Scientist: How does a binder grip a small nonpolar patch ringed by charged side chains? It has to cover the greasy atoms without stripping water from charges it cannot pair. That is the problem posed by this site on a bacterial polymerase nucleotidyl transferase domain-containing protein.

The target is: MPTPRPTDPILARFRTALAETYGDRLARAVLYGSRARGEAQPDSDYDIAVFLRDMPDRFVEMNRLADLGTAILYETGGVIHALPYPATTYDDVRMPLMHEIRAEGLDL

The starting nanobody is: EVQLVESGGGLVQPGRSLTLSCAASGFTVSSYDMGWYRQAPGKQRELVAAILRGNTLYADSVKGRFTISRDNAKNSIYLQMNSLRPEDTALYYCAAYDQIDFEDYWGQGTQVTVSS

Modelled complex:
């Protein structure tokens, strides 16, 4: 049974920021980790995997996501830990993290 | 240079146990996502168990029977395989994944054969 989309205001704010930043390049954004499993503590990070259709330089996108996360931290106190991936990586069967994301992840 | 060396495979009867070991060099095992994969003849390689930061994963077919663990002092991971079945027969690979550089590293594999 699919898990409902998260309604957390911090995640909604981040979803909006991602859409504004990436537009059509944004294939998928997925919350994973303890918050996706319902095991989070109040101070737990929001672990987000961001899947992009076009990513010629991953470190550029890592820095951009870090800037977005910093803005969220100052506005809300929430700690976003977001990393970018090529869109095709979501279906990668050799990468252990993608097994977690597909099994437990919550689409933003 | 990243290297992964598996050991502990062998021929065992159904219901018996084996422990697989994977010694890593060239990186610290706590720094990468790591796992055990297996490939049976004519089948695709599949995830058996993985140890990530803050989580462990198991294939449904091995849950409750297999346990993955990490020993940072020995820079190694292990797979404890209990209640072995003929369908567990496969070549077992240790793997490490560097998420920053999208690099995967694999050992040569160790054969596990479960037969009467």
């Amino acid at each position: 049974m699919p898990t409902p989309r998260p309604t957390d205001p911090i995640l909604a704010r981040f979803r909006t920021a991602l859409a504004e930043t990436y537009g059509d390049r944004l294939a998928r954004a997925v919350l994973y980790g303890s918050r996706a499993r319902g095991e989070a503590q109040p101070d737990s990070d929001y672990d987000i995997a961001v899947f992009l259709r076009d990513m010629p330089d991953r470190f550029v996108e890592m820095n951009r996501l870090a800037d977005l996360g910093t803005a969220i931290l100052y506005e809300t106190g929430g700690v976003i830990h977001a990393l970018p991936y090529p869109a095709t990586t979501y279906d990668d069967v050799r990468m252990p993290l993608m097994h977690e994301i597909r099994a437990e992840g919550l689409d933003l | 240079e990243v290297q992964l060396v598996e050991s502990g495979g062998g021929l065992v009867q159904p219901g018996r146990s084996l422990t697989l070991s994977c010694a890593a060099s060239g990186f610290t095992v706590s720094s990468y996502d790591m796992g055990w994969y297996r490939q049976a003849p004519g089948k695709q390689r599949e995830l058996v168990a993985a140890i990530l930061r803050g989580n462990t994963l198991y294939a449904d077919s091995v849950k409750g029977r297999f346990t993955i663990s990490r020993d940072n002092a020995k820079n190694s991971i292990y797979l404890q395989m209990n209640s072995l079945r003929p369908e567990d027969t496969a070549l077992y690979y240790c793997a490490a994944y560097d998420q920053i550089d999208f690099e995967d590293y694999w050992g040569q594999g160790t054969q596990v054969t479960v037969s009467s």

Colleague: All structures and binding outcomes here come from computation, and none from measurement. Numbering runs sequentially along each chain, without an antibody scheme. The patch is target M95, P96 and L97. The binder's CDR2 reaches across it to target H99 and E100, CDR3 extends to target R58 and Y85, and framework residues help surround target R94.

Scientist: What does the first step, I100V in CDR3, do?

Colleague: Predicted binding is essentially unchanged. Binder I100 rests against target F59 and makes a backbone hydrogen bond to target R58, whereas the shorter valine only grazes R58. The contacts don't explain why that loss costs so little. The starting design remains the baseline.

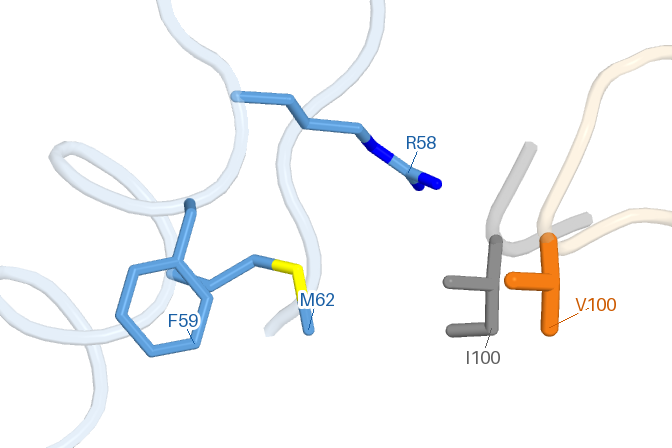
I100V near target R58, F59 and M62, with the old side chain gray, the new one orange and target residues blue. Each close-up shows one of several predicted models, with close polar atoms joined by dashes; the text goes by what most predictions agree on, which may be fewer bonds.

Scientist: And N55G, in CDR2?

Colleague: Predicted affinity falls. Binder N55 lies against target E100 and hydrogen bonds to it, while the glycine variant cannot be placed reliably. Glycine has no amide side chain to offer the carboxylate and may also loosen the loop. N55 stays.

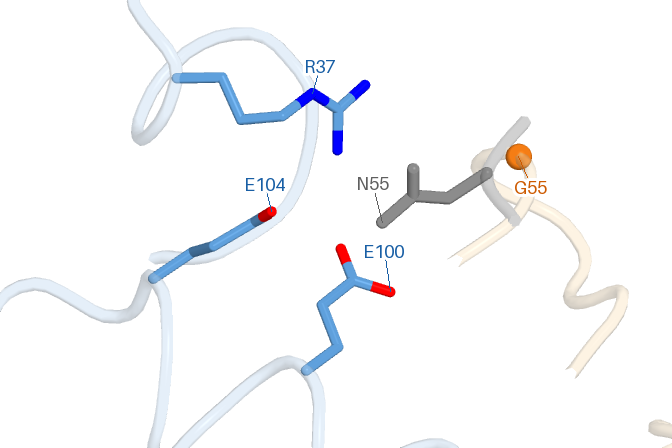
N55G beside target R37, E100 and E104.

Scientist: How does F102M in CDR3 fare?

Colleague: It is favored by the calculation and enters the baseline. The phenylalanine contacts target M55, R58, Y85 and P86, and methionine keeps all but M55. Elsewhere, binder R53 gains a salt bridge to target D47, and binder I100 reaches target M62 and L83. A flexible chain in place of a rigid ring may let the loops settle more closely.

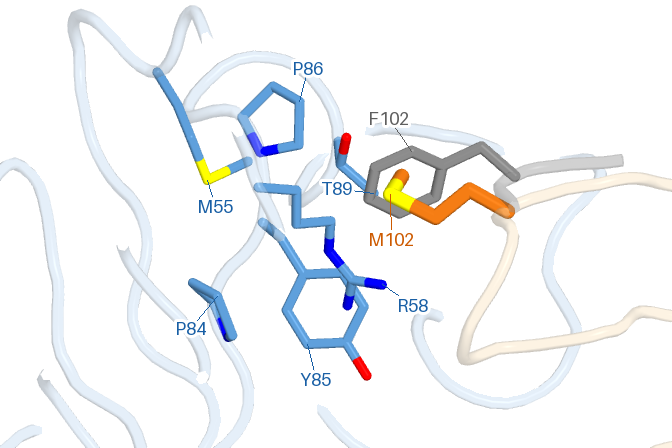
F102M among target M55, R58, Y85 and P86.

Scientist: What about Y97F, in the same loop?

Colleague: The modelled interaction gets stronger. In the current baseline, binder Y97 touches target M95 and P96, and phenylalanine adds target R94. Binder M102 shifts from target P86 to M95, while binder D33 loses target P96. The tyrosine hydroxyl has no evident partner on the target, so removing it plausibly lets the ring sit better on nonpolar atoms. F97 is carried forward.

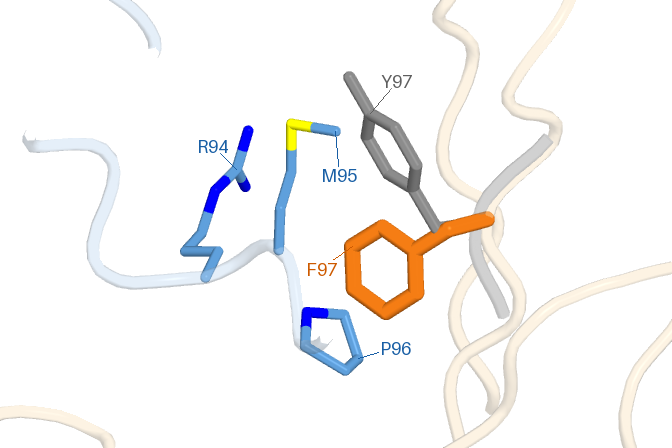
Y97F against target R94, M95 and P96.

Scientist: Does L57I in CDR2 change anything?

Colleague: It is predicted to be tolerated, with no clear gain. Leucine and isoleucine both lie against target H99 and E100, so moving the branch point appears to matter little. The baseline keeps leucine.

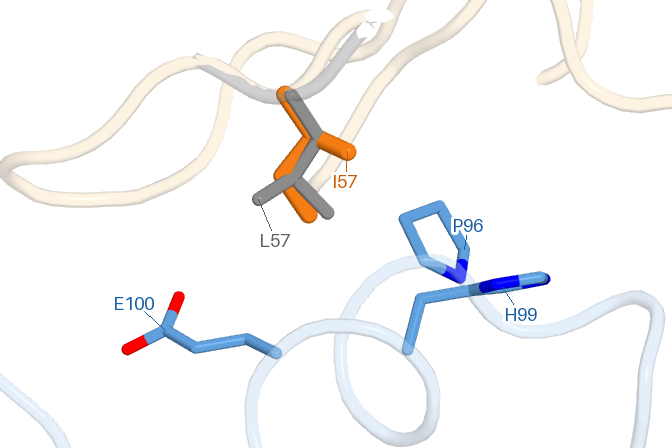
L57I next to target P96, H99 and E100.

Scientist: What happens with F97L?

Colleague: Predicted binding is sharply reduced. Binder F97 spans target R94, M95 and P96, but leucine yields no dependable bound arrangement. I infer that this stretch needs the broad, flat face that phenylalanine and tyrosine share. The edit is dropped.

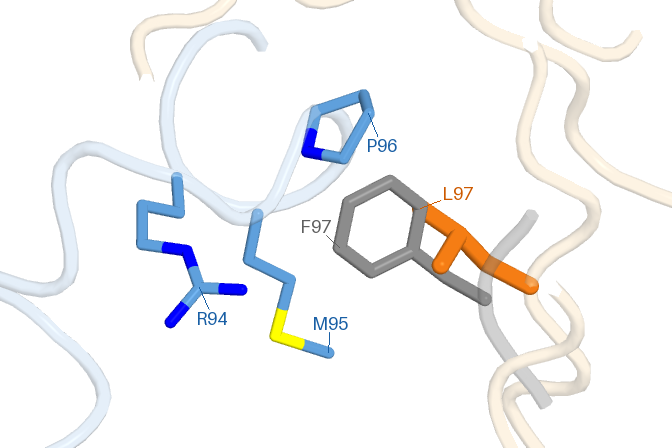
F97L with target R94, M95 and P96.

Scientist: And the charge reversal D33R, in CDR1?

Colleague: The calculation strongly disfavors it. Binder D33 only brushes target L97, and the arginine variant's placement is uncertain, so the contacts offer little explanation. A long, positive side chain may simply not fit so near the nonpolar patch. D33 is retained.

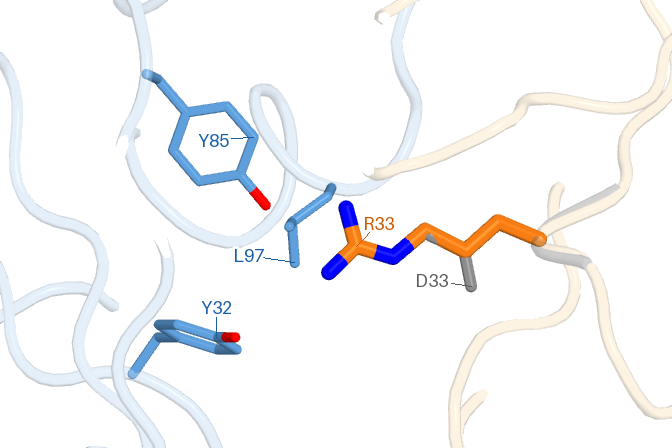
D33R overlaid on the earlier design's pose, near target Y32, Y85 and L97.

Scientist: The next step is L57K. How does it compare?

Colleague: The modelled interaction gets weaker, so L57 stays. Lysine still touches target E100 and forms a salt bridge with target E104, but it gives up target H99, and binder M102 loses target M95. An exposed ion pair competes with water and may not repay the lost packing.

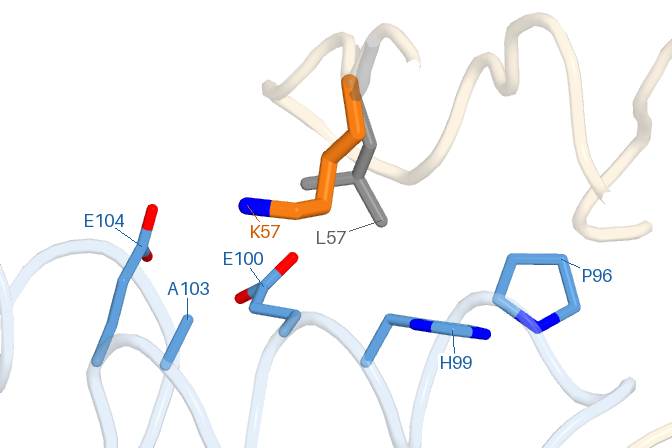
L57K alongside target H99, E100 and E104.

Scientist: What does L57H give?

Colleague: Predicted binding is reduced here too. Where leucine covers target H99 and E100, histidine finds no lasting contact, and binder M102 again leaves target M95. The polar ring seems a poor substitute for an aliphatic chain, and it is not kept.

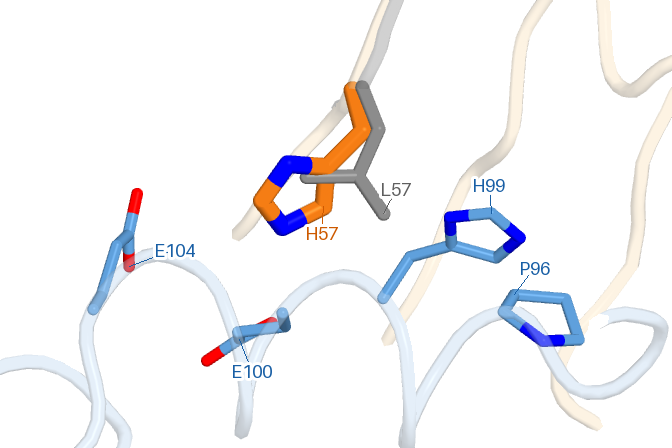
L57H near target P96, H99, E100 and E104.

Scientist: And L57Y?

Colleague: That edit is predicted to be damaging. Tyrosine keeps target H99 but loses target E100. Binder L47 gains target P96, yet binder F97 and M102 both come away from target M95. The larger ring may shift the binder enough to disturb CDR3. The baseline stands.

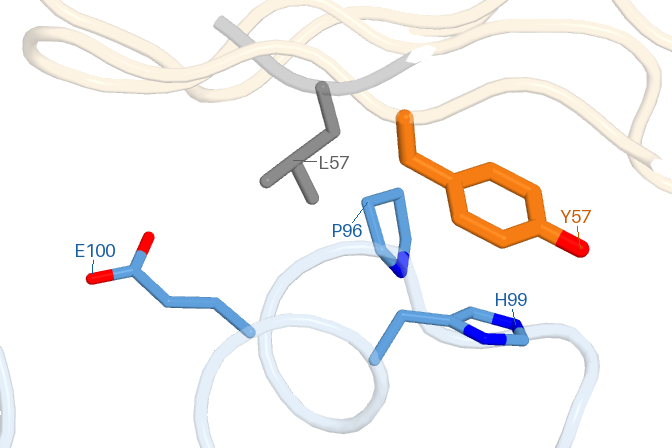
L57Y beside target P96, H99 and E100.

Scientist: Back in CDR3, what does I100N do?

Colleague: It lowers predicted affinity. The backbone hydrogen bond to target R58 survives, but isoleucine's packing against target F59, M62 and L83 disappears, as does binder M102's contact with target M95. Since valine was tolerated earlier, the likelier problem is a polar amide facing a greasy surface, more than size. I100 remains.

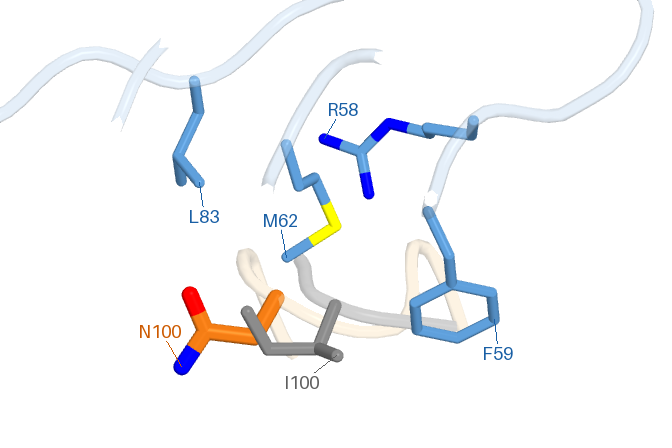
I100N among target R58, F59, M62 and L83.

Scientist: How about its neighbor, with Q99N?

Colleague: This step is predicted to be advantageous and becomes the baseline. Asparagine keeps the backbone hydrogen bond to target R58 but loses glutamine's hydrogen bond to target Y85 and its contact with target L97. Binder D33 regains target P96. The contacts don't readily account for the gain, though a shorter side chain might ease crowding.

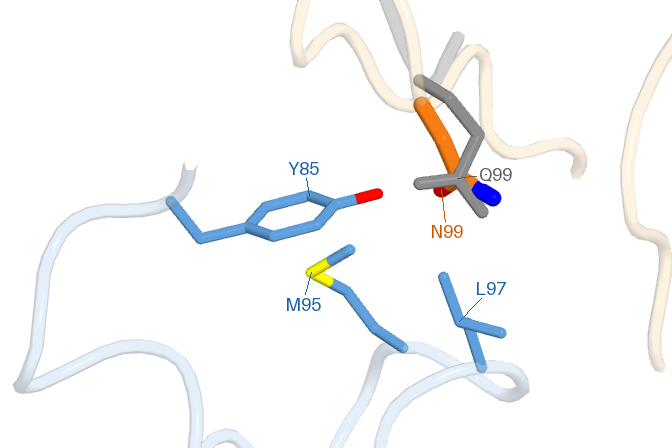
Q99N with target Y85, M95 and L97.

Scientist: What does I100V do on this baseline?

Colleague: Once more, predicted binding is about the same. Valine holds the backbone hydrogen bond to target R58 and loses isoleucine's contact with target L83. That contact looks dispensable as long as the residue stays nonpolar. Isoleucine is kept.

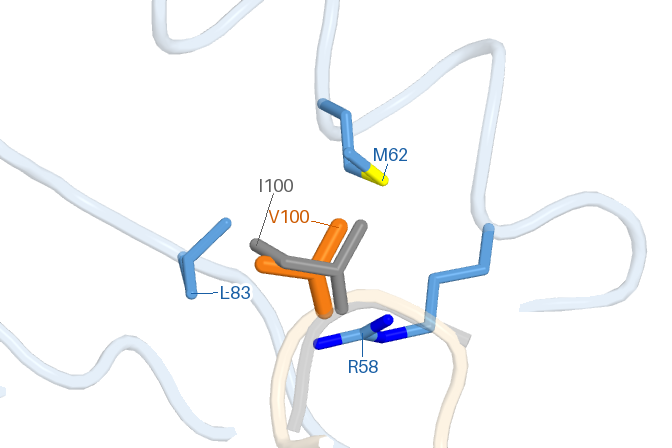
I100V next to target R58, M62 and L83.

Scientist: What comes of L52Y, in CDR2?

Colleague: Predicted affinity falls steeply. Binder L52 sits on target P96, L97 and E100, and tyrosine loses L97. In addition, binder N55 loses its hydrogen bonds to target E100 and E104, and binder L57 parts from E100. The bulky ring probably pushes CDR2 away from those glutamates. L52 stays.

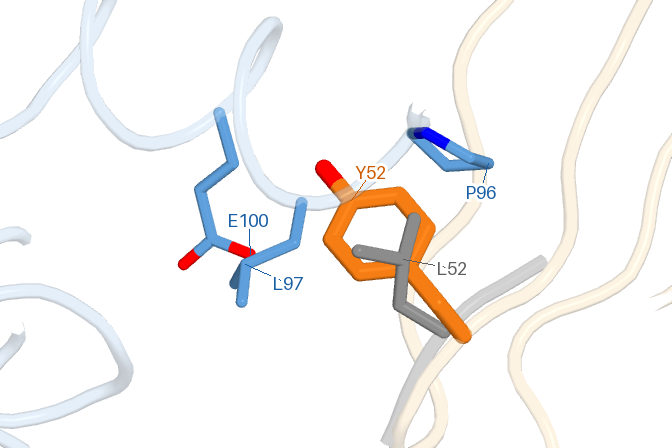
L52Y against target P96, L97 and E100.

Scientist: And A50L, at the start of that loop?

Colleague: It is disfavored by the calculation. Binder A50 touches target P96. Leucine adds target H99, and binder N99 picks up target M95 and L97. Those added contacts don't explain the decline, but fitting a larger residue over the proline may introduce strain. Alanine is retained.

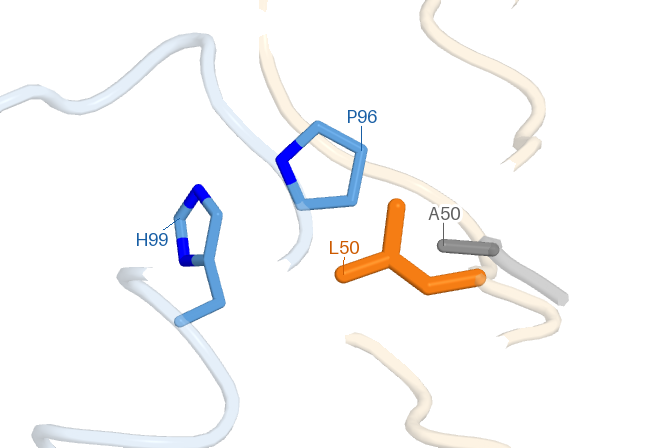
A50L near target P96 and H99.

Scientist: How does L57I fare now that binder N99 is present?

Colleague: The modelled interaction holds steady. As before, isoleucine reproduces leucine's contacts with target H99 and E100, which suggests that either aliphatic shape serves. The baseline is unaltered.

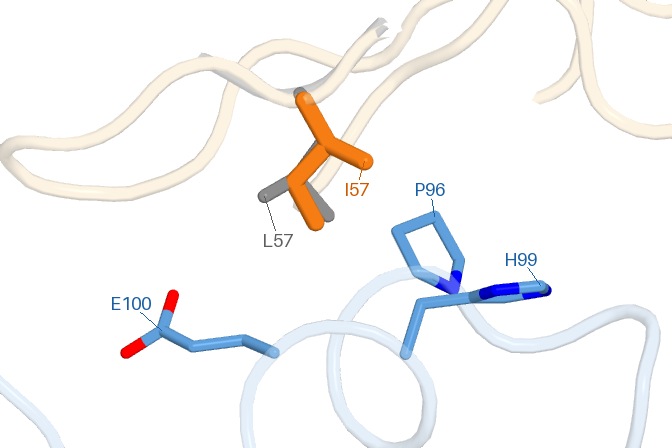
L57I alongside target P96, H99 and E100.

Scientist: What about the reversion F97Y?

Colleague: Predicted binding is reduced, and F97 stays. Tyrosine keeps target M95 and P96 but loses target R94. Binder A50 leaves target P96 and binder M102 leaves target M95, although binder N99 gains target M95 and L97. Binder R45 also comes close to target R94, a like charge. This agrees with the earlier inference that the hydroxyl disturbs how the ring sits.

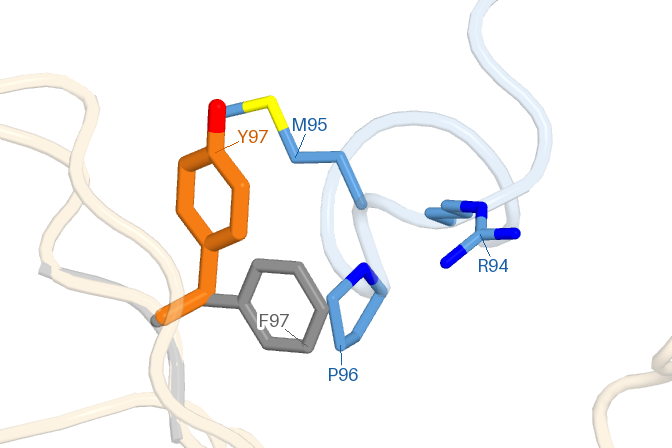
F97Y beside target R94, M95 and P96.

Scientist: And L57Q?

Colleague: The modelled interaction weakens. Glutamine touches target P96 and H99 and hydrogen bonds to the P96 backbone, but loses leucine's contact with target E100. Binder D33, Y37 and L47 also lose their packing against target P96, R94 and H99, respectively. The new bond apparently cannot make up for that, so leucine stays.

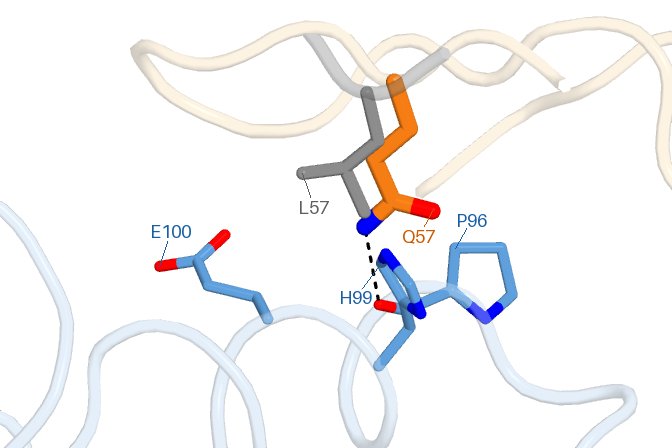
L57Q with target P96, H99 and E100.

Scientist: What does D101I in CDR3 do?

Colleague: It is predicted to be tolerated, without clear benefit, and is not adopted. Binder D101 only skims target R58 and F59, and isoleucine only skims R58. The position seems too peripheral for its chemistry to matter much.

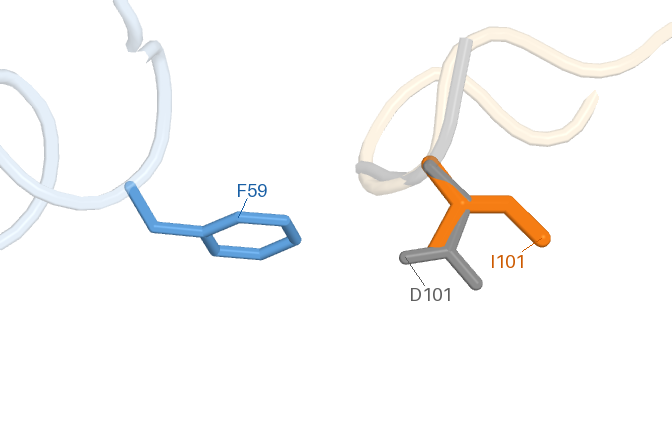
D101I near target F59.

Scientist: Which design comes out best overall?

Colleague: The one carrying Y97F+Q99N+F102M. Its predicted binding is greatly improved over the start, and its interface is modelled with confidence.

Its sequence is: EVQLVESGGGLVQPGRSLTLSCAASGFTVSSYDMGWYRQAPGKQRELVAAILRGNTLYADSVKGRFTISRDNAKNSIYLQMNSLRPEDTALYYCAAFDNIDMEDYWGQGTQVTVSS

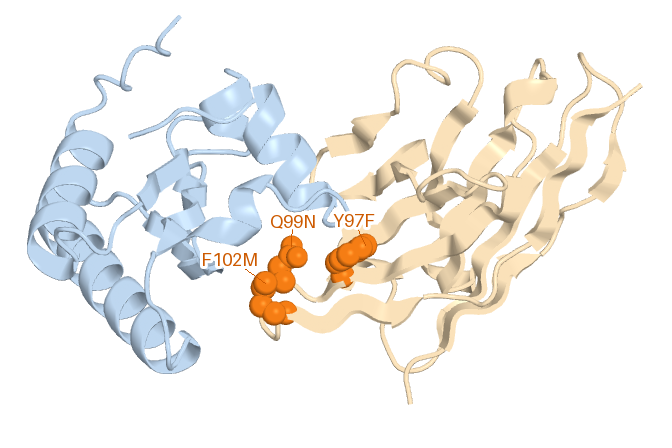
The whole final complex, with the target pale blue, the binder pale orange and the side chains that differ from the start as orange spheres.

Scientist: So what does this target want from a binder?

Colleague: The predictions favor closely fitted nonpolar cover over target R94 through L97. That means an aromatic ring without a hydroxyl at binder 97, a small alanine at 50 and leucine at 52. Binder 57 suits leucine or isoleucine against target H99 and E100. In CDR3, they favor asparagine at 99, isoleucine or valine at 100 and methionine at 102, with backbone hydrogen bonds from 99 and 100 to target R58.

On the charged rim, binder N55 offers an amide to target E100 and E104. Binder Y37, D104 and W106 surround target R94, and binder R53 pairs with target D47, though no edit tests those four binder residues.

The predictions argue against added bulk at binder 50 or 52, arginine at 33, glycine at 55, leucine at 97, asparagine at 100, and polar, charged or aromatic residues at 57. At this site they favor preserving the nonpolar fit over gaining a salt bridge or hydrogen bond at its expense.